Designing an antibody Fv against Dictyostelium Tim50

A glutamate on a short helix, carrying a negative charge and able to accept hydrogen bonds, is the landmark of the surface considered here. It belongs to Tim50 of Dictyostelium discoideum, a subunit of the translocase that imports proteins at the mitochondrial inner membrane.

Target sequence: PGGKKYTLVIDIDALTEITKTSKYPTLYKRAGLDFFLDHLRKDYEIYLYFNGNIPQNKYEQLQFKIDTNGKYFTGLLYPETGIKERNQFSKKIEMLDRDPSKVIFIDAASPYDHPNVINIGKFKSNSKDKLLIELLPVLESF

Starting Fv: VH: EVQLVESGGGLVQPGGSLRLSCAASGFTFSDYSMNWVRQAPGKGLEWVSYISSSGSYIYYADSVKGRFTISRDNAKNSLSLQMNSLRDEDTAVYYCARETVEFDSYGMDVWGQGTTVTVSS VL: DIQMTQSPSSVSASVGDRVTITCRASQGISSWLAWYQQKPGKAPKFLIYAASSLQSGVPSRFSGSGSGTDFTLTISSLQPEDFATYYCQQANSFPYTFGGGTKVEIK

Modelled complex:
Amino acid sequence: PGGKKYTLVIDIDALTEITKTSKYPTLYKRAGLDFFLDHLRKDYEIYLYFNGNIPQNKYEQLQFKIDTNGKYFTGLLYPETGIKERNQFSKKIEMLDRDPSKVIFIDAASPYDHPNVINIGKFKSNSKDKLLIELLPVLESF
Amino acid sequence: EVQLVESGGGLVQPGGSLRLSCAASGFTFSDYSMNWVRQAPGKGLEWVSYISSSGSYIYYADSVKGRFTISRDNAKNSLSLQMNSLRDEDTAVYYCARETVEFDSYGMDVWGQGTTVTVSS
Amino acid sequence: DIQMTQSPSSVSASVGDRVTITCRASQGISSWLAWYQQKPGKAPKFLIYAASSLQSGVPSRFSGSGSGTDFTLTISSLQPEDFATYYCQQANSFPYTFGGGTKVEIK
């Protein structure tokens, strides 16, 4: 909650991919996702950021698939209707009413012009990368 | 086999109240978001309200905010619409409609037969 | 709110004709558009989702296209059972909104 040292905002595309290689879309989690979130929630407020390509009626379903017991995320962030997606990210950081130097943003898209943005790339479900696990010592050193 | 059956429509005076119900069968109700959609006589479709599968997210059309309350009981496989302060313009056939669950399949894939609400002096 | 403008409001056609219905959104909705068919006295029937994907059981003579703001429903060879009213609906954001409908009538 609001008593934690830092706030982490994570683009959903850095954590998961929905594939369309079959008749039924499937959500895949990046390697180490549950371990990553469970470790960080102890010291971080964690917000899940939805990009503009996901309609609002799917937010609850996707949140539940990532955080079944509601223990990881402090809240959700998402674009305002009618506002271009790429500008939403910077505006949402400002709207959190937090010290910007204590907000860390994990981004999947092109780099934003913000000093506390860590870009780990969009997750691809055929990847075995360990980027979430490798990021833990960095985030825990703050 | 998948069915939605609305009930509770009827004739009511302006300012009155009605409670609509929608009974679901043939599918796992608690997995689906649900909608109410209405259609005034001789007019097009108008979305009224949405409730997420858990009930945690609820949205209303501006025309009904503050007067209508959507709710669901997942143990009883039922969706409800409490309609208060009814007006002549609320006269319509009211449908309950199931939202698709697939990520790339956006729309209301199963509809009930509708229940008629008439608001008349 | 996203307005959906549907045209034409009605069309008279003969069996075998190609029928085209358009739907325009007041702002971008990506591909989050559905099409429904409704016959008099009946509930709407889900036809097309994601602008171009046919719902199971829908005949292949129905097709949808478009993205962003401009969308089209086409019936390639009209059949007697296709005389109905057609609605588009955006599913991008709340409030959900429908087009005004297009009535396809026998010429």
């Amino acid at each position: 909650p609001g008593g934690k040292k830092y706030t982490l905002v994570i683009d959903i595309d850095a954590l998961t991919e929905i594939t369309k290689t079959s008749k039924y879309p499937t959500l895949y989690k990046r390697a180490g996702l549950d371990f990553f979130l469970d470790h960080l929630r102890k010291d971080y407020e964690i917000y899940l950021y939805f990009n503009g390509n996901i309609p609002q009626n799917k937010y609850e379903q996707l949140q539940f698939k990532i955080d079944t017991n509601g223990k990881y995320f402090t809240g959700l962030l998402y674009p305002e209707t009618g506002i271009k997606e790429r500008n939403q990210f910077s505006k949402k950081i400002e709207m959190l009413d937090r010290d910007p130097s204590k907000v860390i943003f994990i981004d999947a898209a092109s780099p934003y012009d913000h000093p506390n943005v860590i870009n780990i790339g969009k997750f691809k479900s055929n990847s075995k990368d360990k980027l979430l696990i490798e990021l833990l010592p960095v985030l825990e050193s703050f | 086999e998948v069915q939605l059956v609305e009930s509770g429509g009827g004739l009511v005076q302006p300012g009155g109240s009605l409670r609509l119900s929608c009974a679901a069968s043939g599918f796992t109700f608690s997995d689906y978001s649900m909608n109410w959609v209405r259609q005034a006589p001789g007019k097009g479709l108008e979305w009224v309200s949405y409730i997420s599968s858990s009930g945690s997210y609820i949205y209303y059309a501006d025309s009904v905010k503050g007067r209508f309350t959507i709710s669901r009981d997942n143990a009883k496989n039922s969706l409800s619409l409490q309609m208060n302060s009814l007006r002549d313009e609320d006269t319509a056939v009211y449908y309950c409609a199931r939202e698709t669950v697939e990520f790339d399949s956006y729309g209301m894939d199963v509809w009930g037969q509708g229940t008629t609400v008439t608001v008349s002096s | 709110d996203i307005q959906m403008t549907q045209s034409p409001s009605s069309v008279s056609a003969s069996v075998g004709d190609r029928v085209t219905i358009t739907c325009r959104a007041s702002q971008g909705i990506s591909s989050w558009l559905a099409w429904y068919q409704q016959k008099p006295g009946k509930a709407p029937k889900f036809l097309i989702y994601a602008a171009s994907s046919l719902q199971s059981g829908v005949p292949s003579r129905f097709s949808g296209s478009g993205s962003g703001t401009d969308f089209t429903l086409t019936i390639s060879s009209l059949q007697p059972e296709d005389f109905a009213t057609y609605y588009c609906q955006q599913a991008n954001s709340f409030p959900y909104t429908f087009g005004g409908g297009t009535k396809v009538e026998i010429k």

Numbering runs sequentially along each chain and follows no antibody scheme. Binder residues are marked VH or VL, and all others belong to the target. Every structure and outcome below comes from prediction, and none has been measured. The starting Fv, which the calculation cannot place reliably on the target, serves as the first lead.

1. VH Asp31→Ser leaves the design as poorly rated as before. The change removes a negative charge from CDR-H1 and puts a small, neutral hydroxyl side chain in its place. Neither version settles into a dependable position on the target, so there are no contacts to compare. The starting Fv remains the current lead.

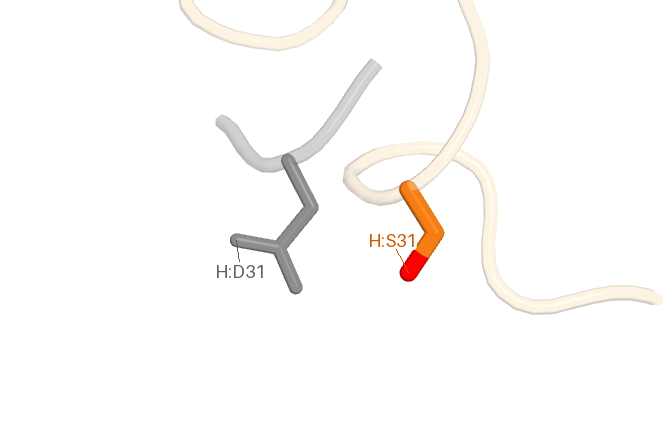
VH Asp31→Ser is shown with the old side chain in gray and the new in orange, while target residues, blue in close-ups, are too distant to appear. Only one of the repeated predictions is pictured each time, with dashes for its possible hydrogen bonds; the text counts only contacts that most of the models share.

2. Combining VH Asp31→Ser, VH Phe103→Trp and VL Ser30→Tyr gives an equally poor result. CDR-H3 gains a larger ring system and CDR-L1 gains a phenol. Aromatic side chains often supply much of an antibody's contact surface, but here they produce no trustworthy complex, and the changes are set aside.

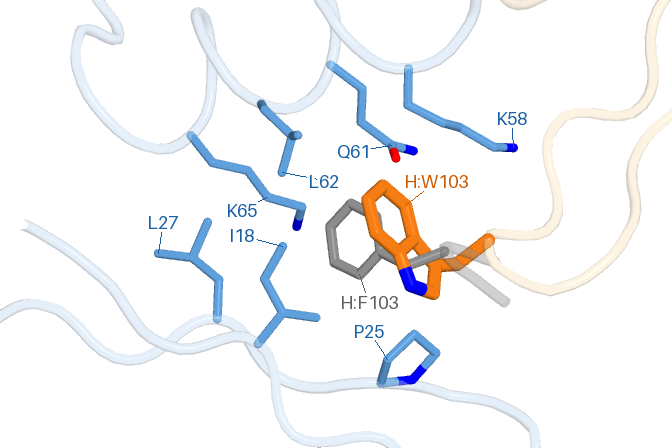
VH Phe103→Trp is shown with target residues including Ile18, Pro25, Lys58 and Leu62.

3. With VH Ser53→Tyr, VL Gln27→Leu and VL Trp32→Leu, the calculation is just as unfavorable. A ring is added to CDR-H2, while leucines replace an amide and an indole in CDR-L1. The placement of the Fv is still too uncertain for contacts to explain anything, and the current lead stands.

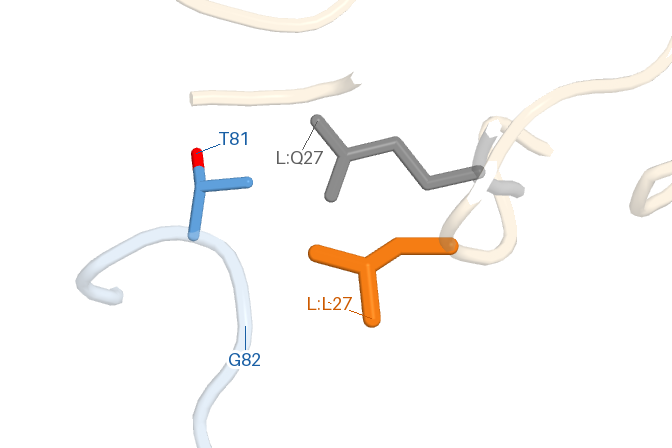
VL Gln27→Leu appears beside target Thr81 and Gly82.

4. VH Asp31→Ser, VH Ser54→Arg and VH Phe103→Trp together fare as poorly as the starting Fv, although this variant becomes the current lead. Removing an aspartate and adding an arginine in CDR-H2 makes VH more positive, and the tryptophan enlarges CDR-H3. All three changes are carried forward, but without a reliable complex, their adoption is no evidence that they help.

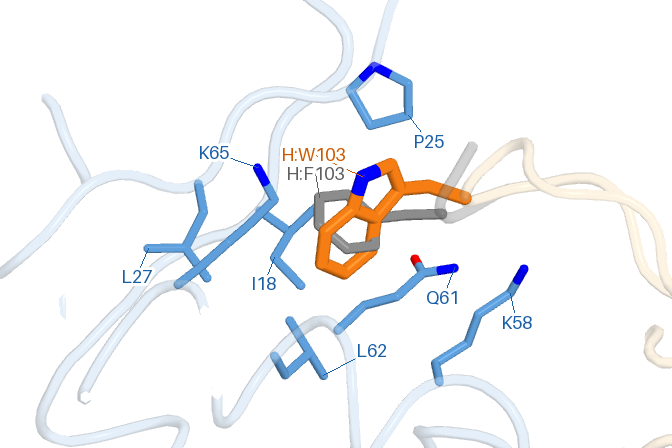
VH Phe103→Trp is drawn among target residues including Pro25, Leu27, Gln61 and Lys65.

5. VL Ser30→Tyr on its own makes essentially no difference. Tyrosine reaches farther from CDR-L1 than serine and offers a flat face as well as a hydroxyl, yet the Fv still has no well-defined position on Tim50. This change alone is insufficient in the current lead and is not kept.

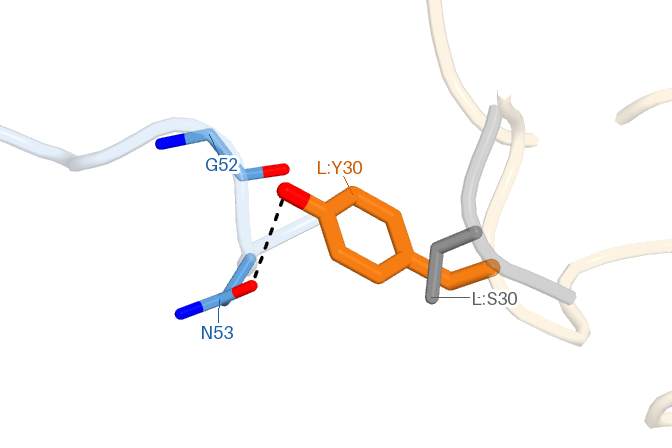
VL Ser30→Tyr is shown next to target Gly52 and Asn53.

6. VH Arg54→Ser, VH Trp103→Tyr and VL Ala50→Asp leave the prediction as poor as it was. The set shifts the charge in the negative direction, by removing the arginine and adding a carboxylate to CDR-L2, and it shrinks the CDR-H3 ring. No interpretable interface emerges, so the lead from trial 4 continues.

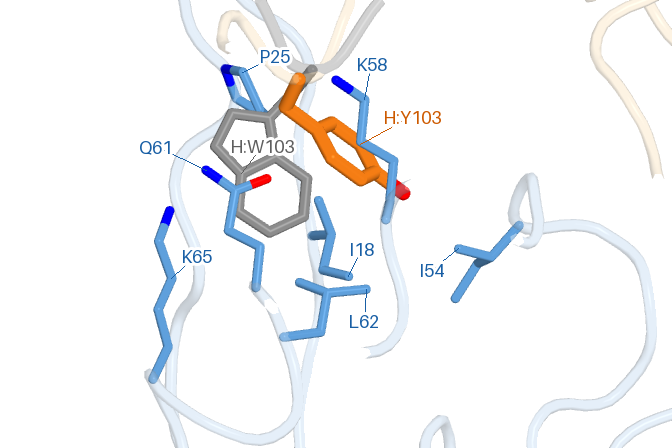
VH Trp103→Tyr appears with target residues including Ile18, Pro25, Ile54 and Leu62.

7. The pair VL Ser30→Tyr and VL Ser93→Arg is strongly favored by the calculation. A defined complex now appears where there was none. In CDR-L1, VL Tyr30 lies against Gly52 and Asn53, in the loop that precedes the target helix. In CDR-L3, VL Arg93 hydrogen-bonds to the backbone of Gly52 and Ile54 and rests against Gly52 and Gln56. Arginine plausibly suits this loop because it can deliver hydrogen-bond donors to carbonyls beyond a serine's reach. Comparison with trial 5 shows that the arginine makes the difference when the tyrosine is present, but not whether it would suffice alone. Both changes enter the current lead.

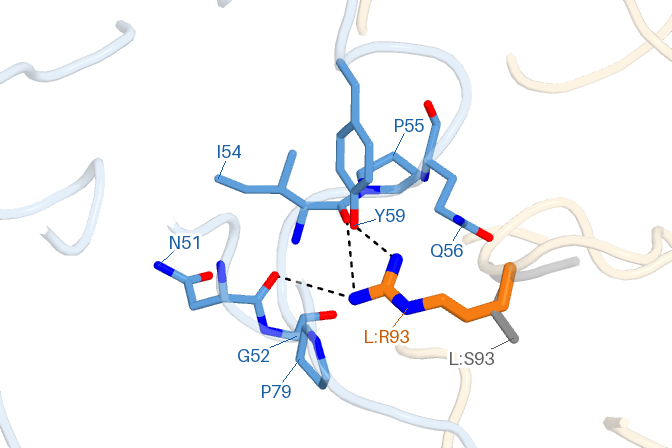
VL Ser93→Arg is shown with target residues including Gly52, Ile54, Pro55 and Gln56.

8. After VH Arg54→Ser, VH Trp103→Tyr and VL Arg93→Ser, the modelled interface deteriorates sharply. In the current lead, VH Arg54 lies against Glu60, the helix glutamate, and Phe64, and its backbone hydrogen-bonds to Glu60. VH Trp103 nestles among Lys20, Pro25, Lys58 and Leu62, while VL Arg93 holds the loop backbone. The variant loses its defined placement altogether. Given trials 5 and 7, removal of VL Arg93 is a likely cause, though the VH changes may contribute. None is kept.

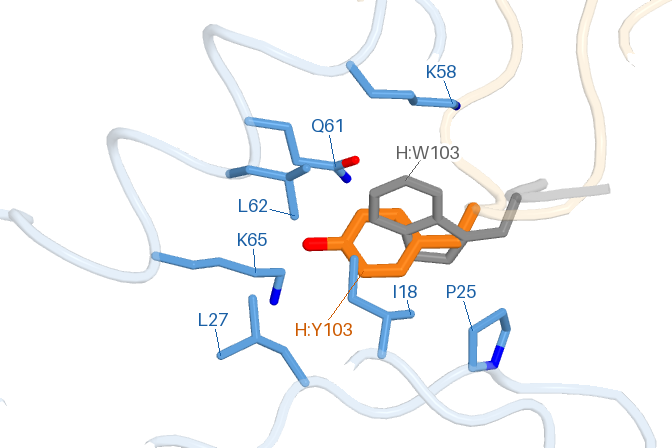
VH Trp103→Tyr is drawn with target residues including Pro25, Lys58, Gln61 and Leu62.

9. With VH Tyr50→Trp and VH Ser53→Tyr, both in CDR-H2, the modelled interface improves. VH Trp50 stays against Asn57 but gives up the tyrosine's hydrogen bond to that residue's backbone. VH Tyr53 keeps its backbone hydrogen bond to Glu60 and trades the serine's side-chain bond for contact with Glu60 and Gln61. Nearby, VH Tyr57 loses touch with target Tyr59. Broader aromatic coverage of the helix may outweigh the lost hydrogen bonds, but neither change can be credited separately. Both pass into the current lead.

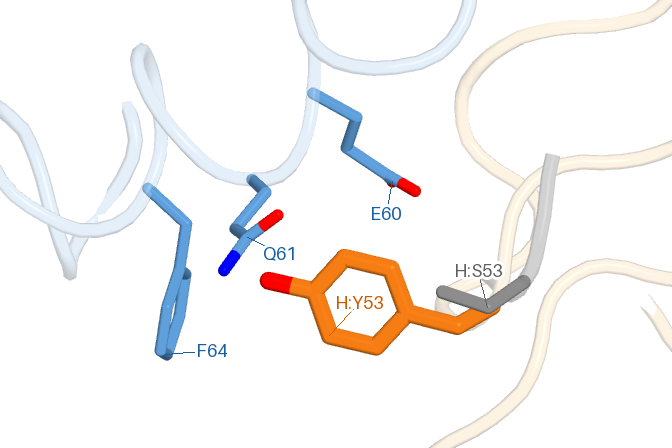
VH Ser53→Tyr appears beside target Glu60, Gln61 and Phe64.

10. VH Arg54→Ser, VH Glu102→Asp and VH Tyr106→Trp come out about level with the current lead. VH Ser54 hydrogen-bonds to Glu60 but lacks the arginine's contact with Phe64. VH Asp102, though shorter than glutamate, preserves the salt bridge to Lys23 and the backbone hydrogen bond to Lys58. VH Trp106 finds no lasting partner, whereas the tyrosine leans on Pro55 and Lys58. Elsewhere, CDR-H2 loses some contact with Glu60 and Gln61, while VL gains contacts with target Tyr59, Thr81 and Glu85. The gains and losses may cancel, and the changes are not adopted.

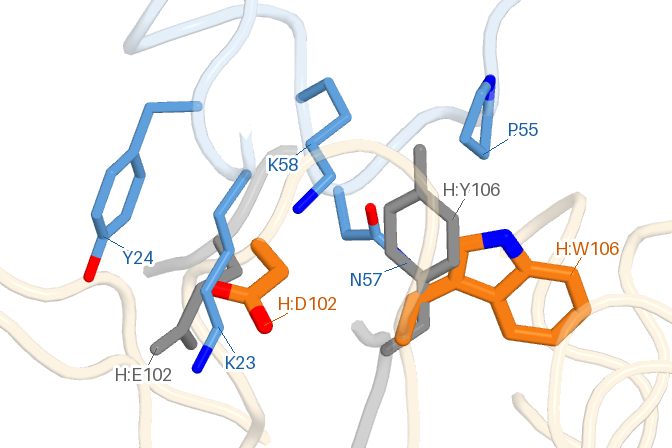
VH Glu102→Asp and VH Tyr106→Trp are shown with target Lys23, Tyr24, Pro55, Asn57 and Lys58.

11. The single change VH Ser52→Arg is heavily disfavored by the calculation. The serine sits against Glu60 and hydrogen-bonds to it. The arginine still touches Glu60 but forms neither that bond nor a salt bridge. Its neighbors suffer too: VH Tyr53 and VH Arg54 no longer fit against Glu60, and VH Arg54 leaves Phe64. New hydrogen bonds from VH Ser31 to Tyr24 and from VH Tyr59 to Glu60 do not compensate. The likely reason is crowding, since an opposite charge is of little use if its bulk disturbs the loop around the glutamate. The current lead keeps its serine.

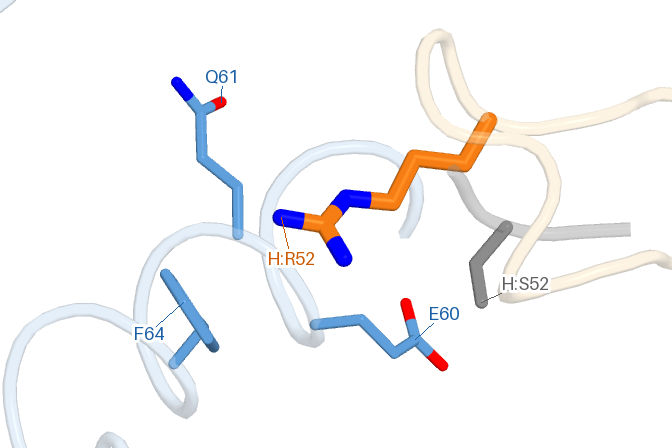
VH Ser52→Arg is drawn with target Glu60, Gln61 and Phe64.

12. VH Tyr106→Phe and VL Ala91→Tyr leave the modelled interface about as good as before. Lacking the hydroxyl, the VH ring contacts Asn57 in place of Pro55 and Lys58. VL Ala91 hydrogen-bonds to Asn57 through its backbone, whereas the much larger tyrosine only grazes Pro55, Gln56 and Asn57. VL Arg93 gains a hydrogen bond to target Tyr59, while VH Ser52 and VH Ser56 lose some contact with Glu60. Contacts seem to be redistributed without net benefit, and the current lead is retained.

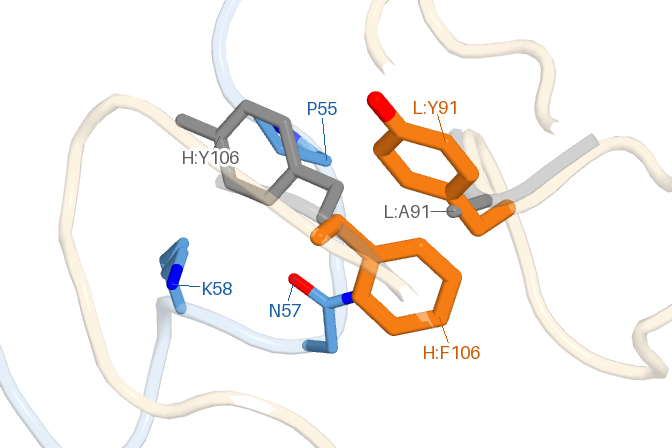
VH Tyr106→Phe and VL Ala91→Tyr appear with target Pro55, Asn57 and Lys58.

13. VH Val101→Thr is roughly neutral in the calculation. Threonine keeps valine's branched shape but replaces a methyl group with a hydroxyl. The valine's contact with Tyr24 gives way to a glancing approach to Lys58 and Gln61, and VL Arg93 again picks up target Tyr59. This suggests that the nonpolar contact with Tyr24 is dispensable, though nothing is gained by giving it up. Valine stays.

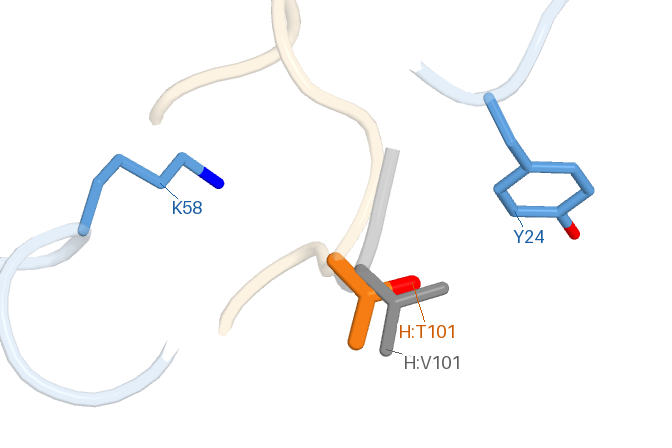
VH Val101→Thr is shown near target Tyr24 and Lys58.

14. Under VH Arg54→Ser, VH Val101→Thr and VH Tyr106→Trp, the modelled interface holds about steady. VH Ser54 again hydrogen-bonds to Glu60 without reaching Phe64, and VH Thr101 only brushes Lys58 and Gln61. This time VH Trp106 keeps the tyrosine's contacts with Pro55 and Lys58. Because trial 10 fares similarly without them, those contacts are probably not decisive. VL Arg93 gains hydrogen bonds to the backbone of Asn51 and Gly52, while CDR-H2 sheds some contact with Glu60 and Gln61. The current lead is unchanged.

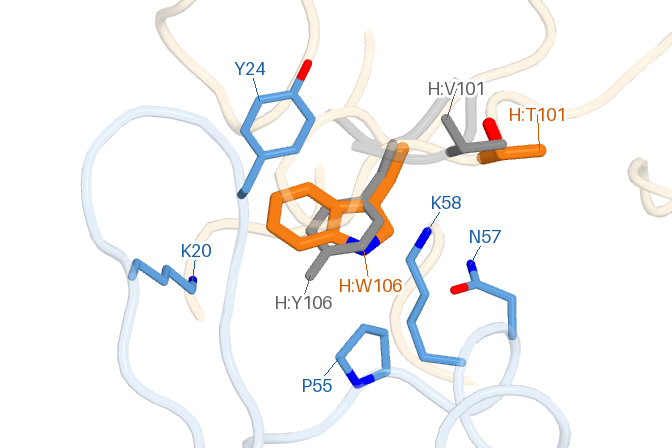
VH Tyr106→Trp and VH Val101→Thr are drawn with target Lys20, Tyr24, Pro55, Asn57 and Lys58.

The best design overall is the one from trial 9. It carries VH Asp31→Ser, Tyr50→Trp, Ser53→Tyr, Ser54→Arg and Phe103→Trp, together with VL Ser30→Tyr and Ser93→Arg. The calculation favors it far above the starting Fv, although confidence in its predicted interface is only moderate.

Final Fv: VH: EVQLVESGGGLVQPGGSLRLSCAASGFTFSSYSMNWVRQAPGKGLEWVSWISYRGSYIYYADSVKGRFTISRDNAKNSLSLQMNSLRDEDTAVYYCARETVEWDSYGMDVWGQGTTVTVSS VL: DIQMTQSPSSVSASVGDRVTITCRASQGIYSWLAWYQQKPGKAPKFLIYAASSLQSGVPSRFSGSGSGTDFTLTISSLQPEDFATYYCQQANRFPYTFGGGTKVEIK

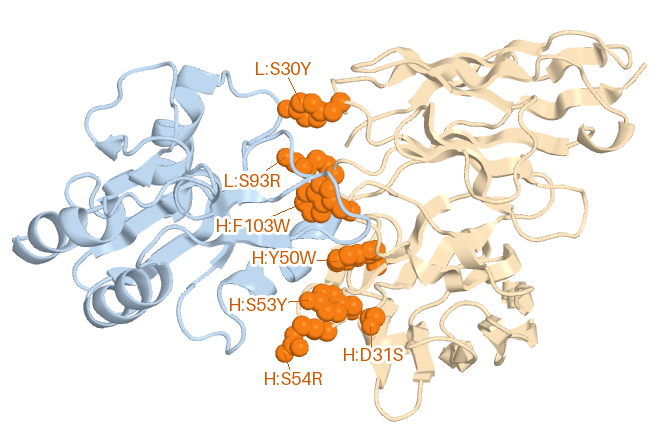
The whole final complex is shown with the target in pale blue, the binder in pale orange and the side chains that differ from the start as orange spheres.

On this target, the predictions favor a binder that engages both the helix from Gln56 to Phe64 and the loop before it. The best-supported choice at the loop is a long hydrogen-bond donor, VL Arg93, reaching the target backbone, with aromatic VL Tyr30 alongside at Gly52 and Asn53. On the helix, Glu60 is cradled by CDR-H2 backbone groups and the small hydroxyl side chains of VH Ser52 and VH Ser56. The aromatics VH Trp50 and VH Tyr53, favored as a pair, cover Asn57, Glu60 and Gln61.

Other features rest more on the model than on isolated changes. Asn57 has polar partners in VH Glu99 and VL Tyr96, and Gln56 meets VH Tyr59 and the CDR-L3 backbone. The large ring of VH Trp103 occupies the patch formed by Ile18, Pro25, Leu62 and neighboring lysines, while an acidic residue at VH position 102, either glutamate or aspartate, pairs with Lys23.

VH positions 54, 101 and 106 accept the alternatives tried, with no predicted gain, in designs that retain VL Arg93 and VH Trp103. The predictions argue against shortening VL Arg93 to serine, and against putting a bulky arginine at VH position 52, however attractive its charge looks beside Glu60.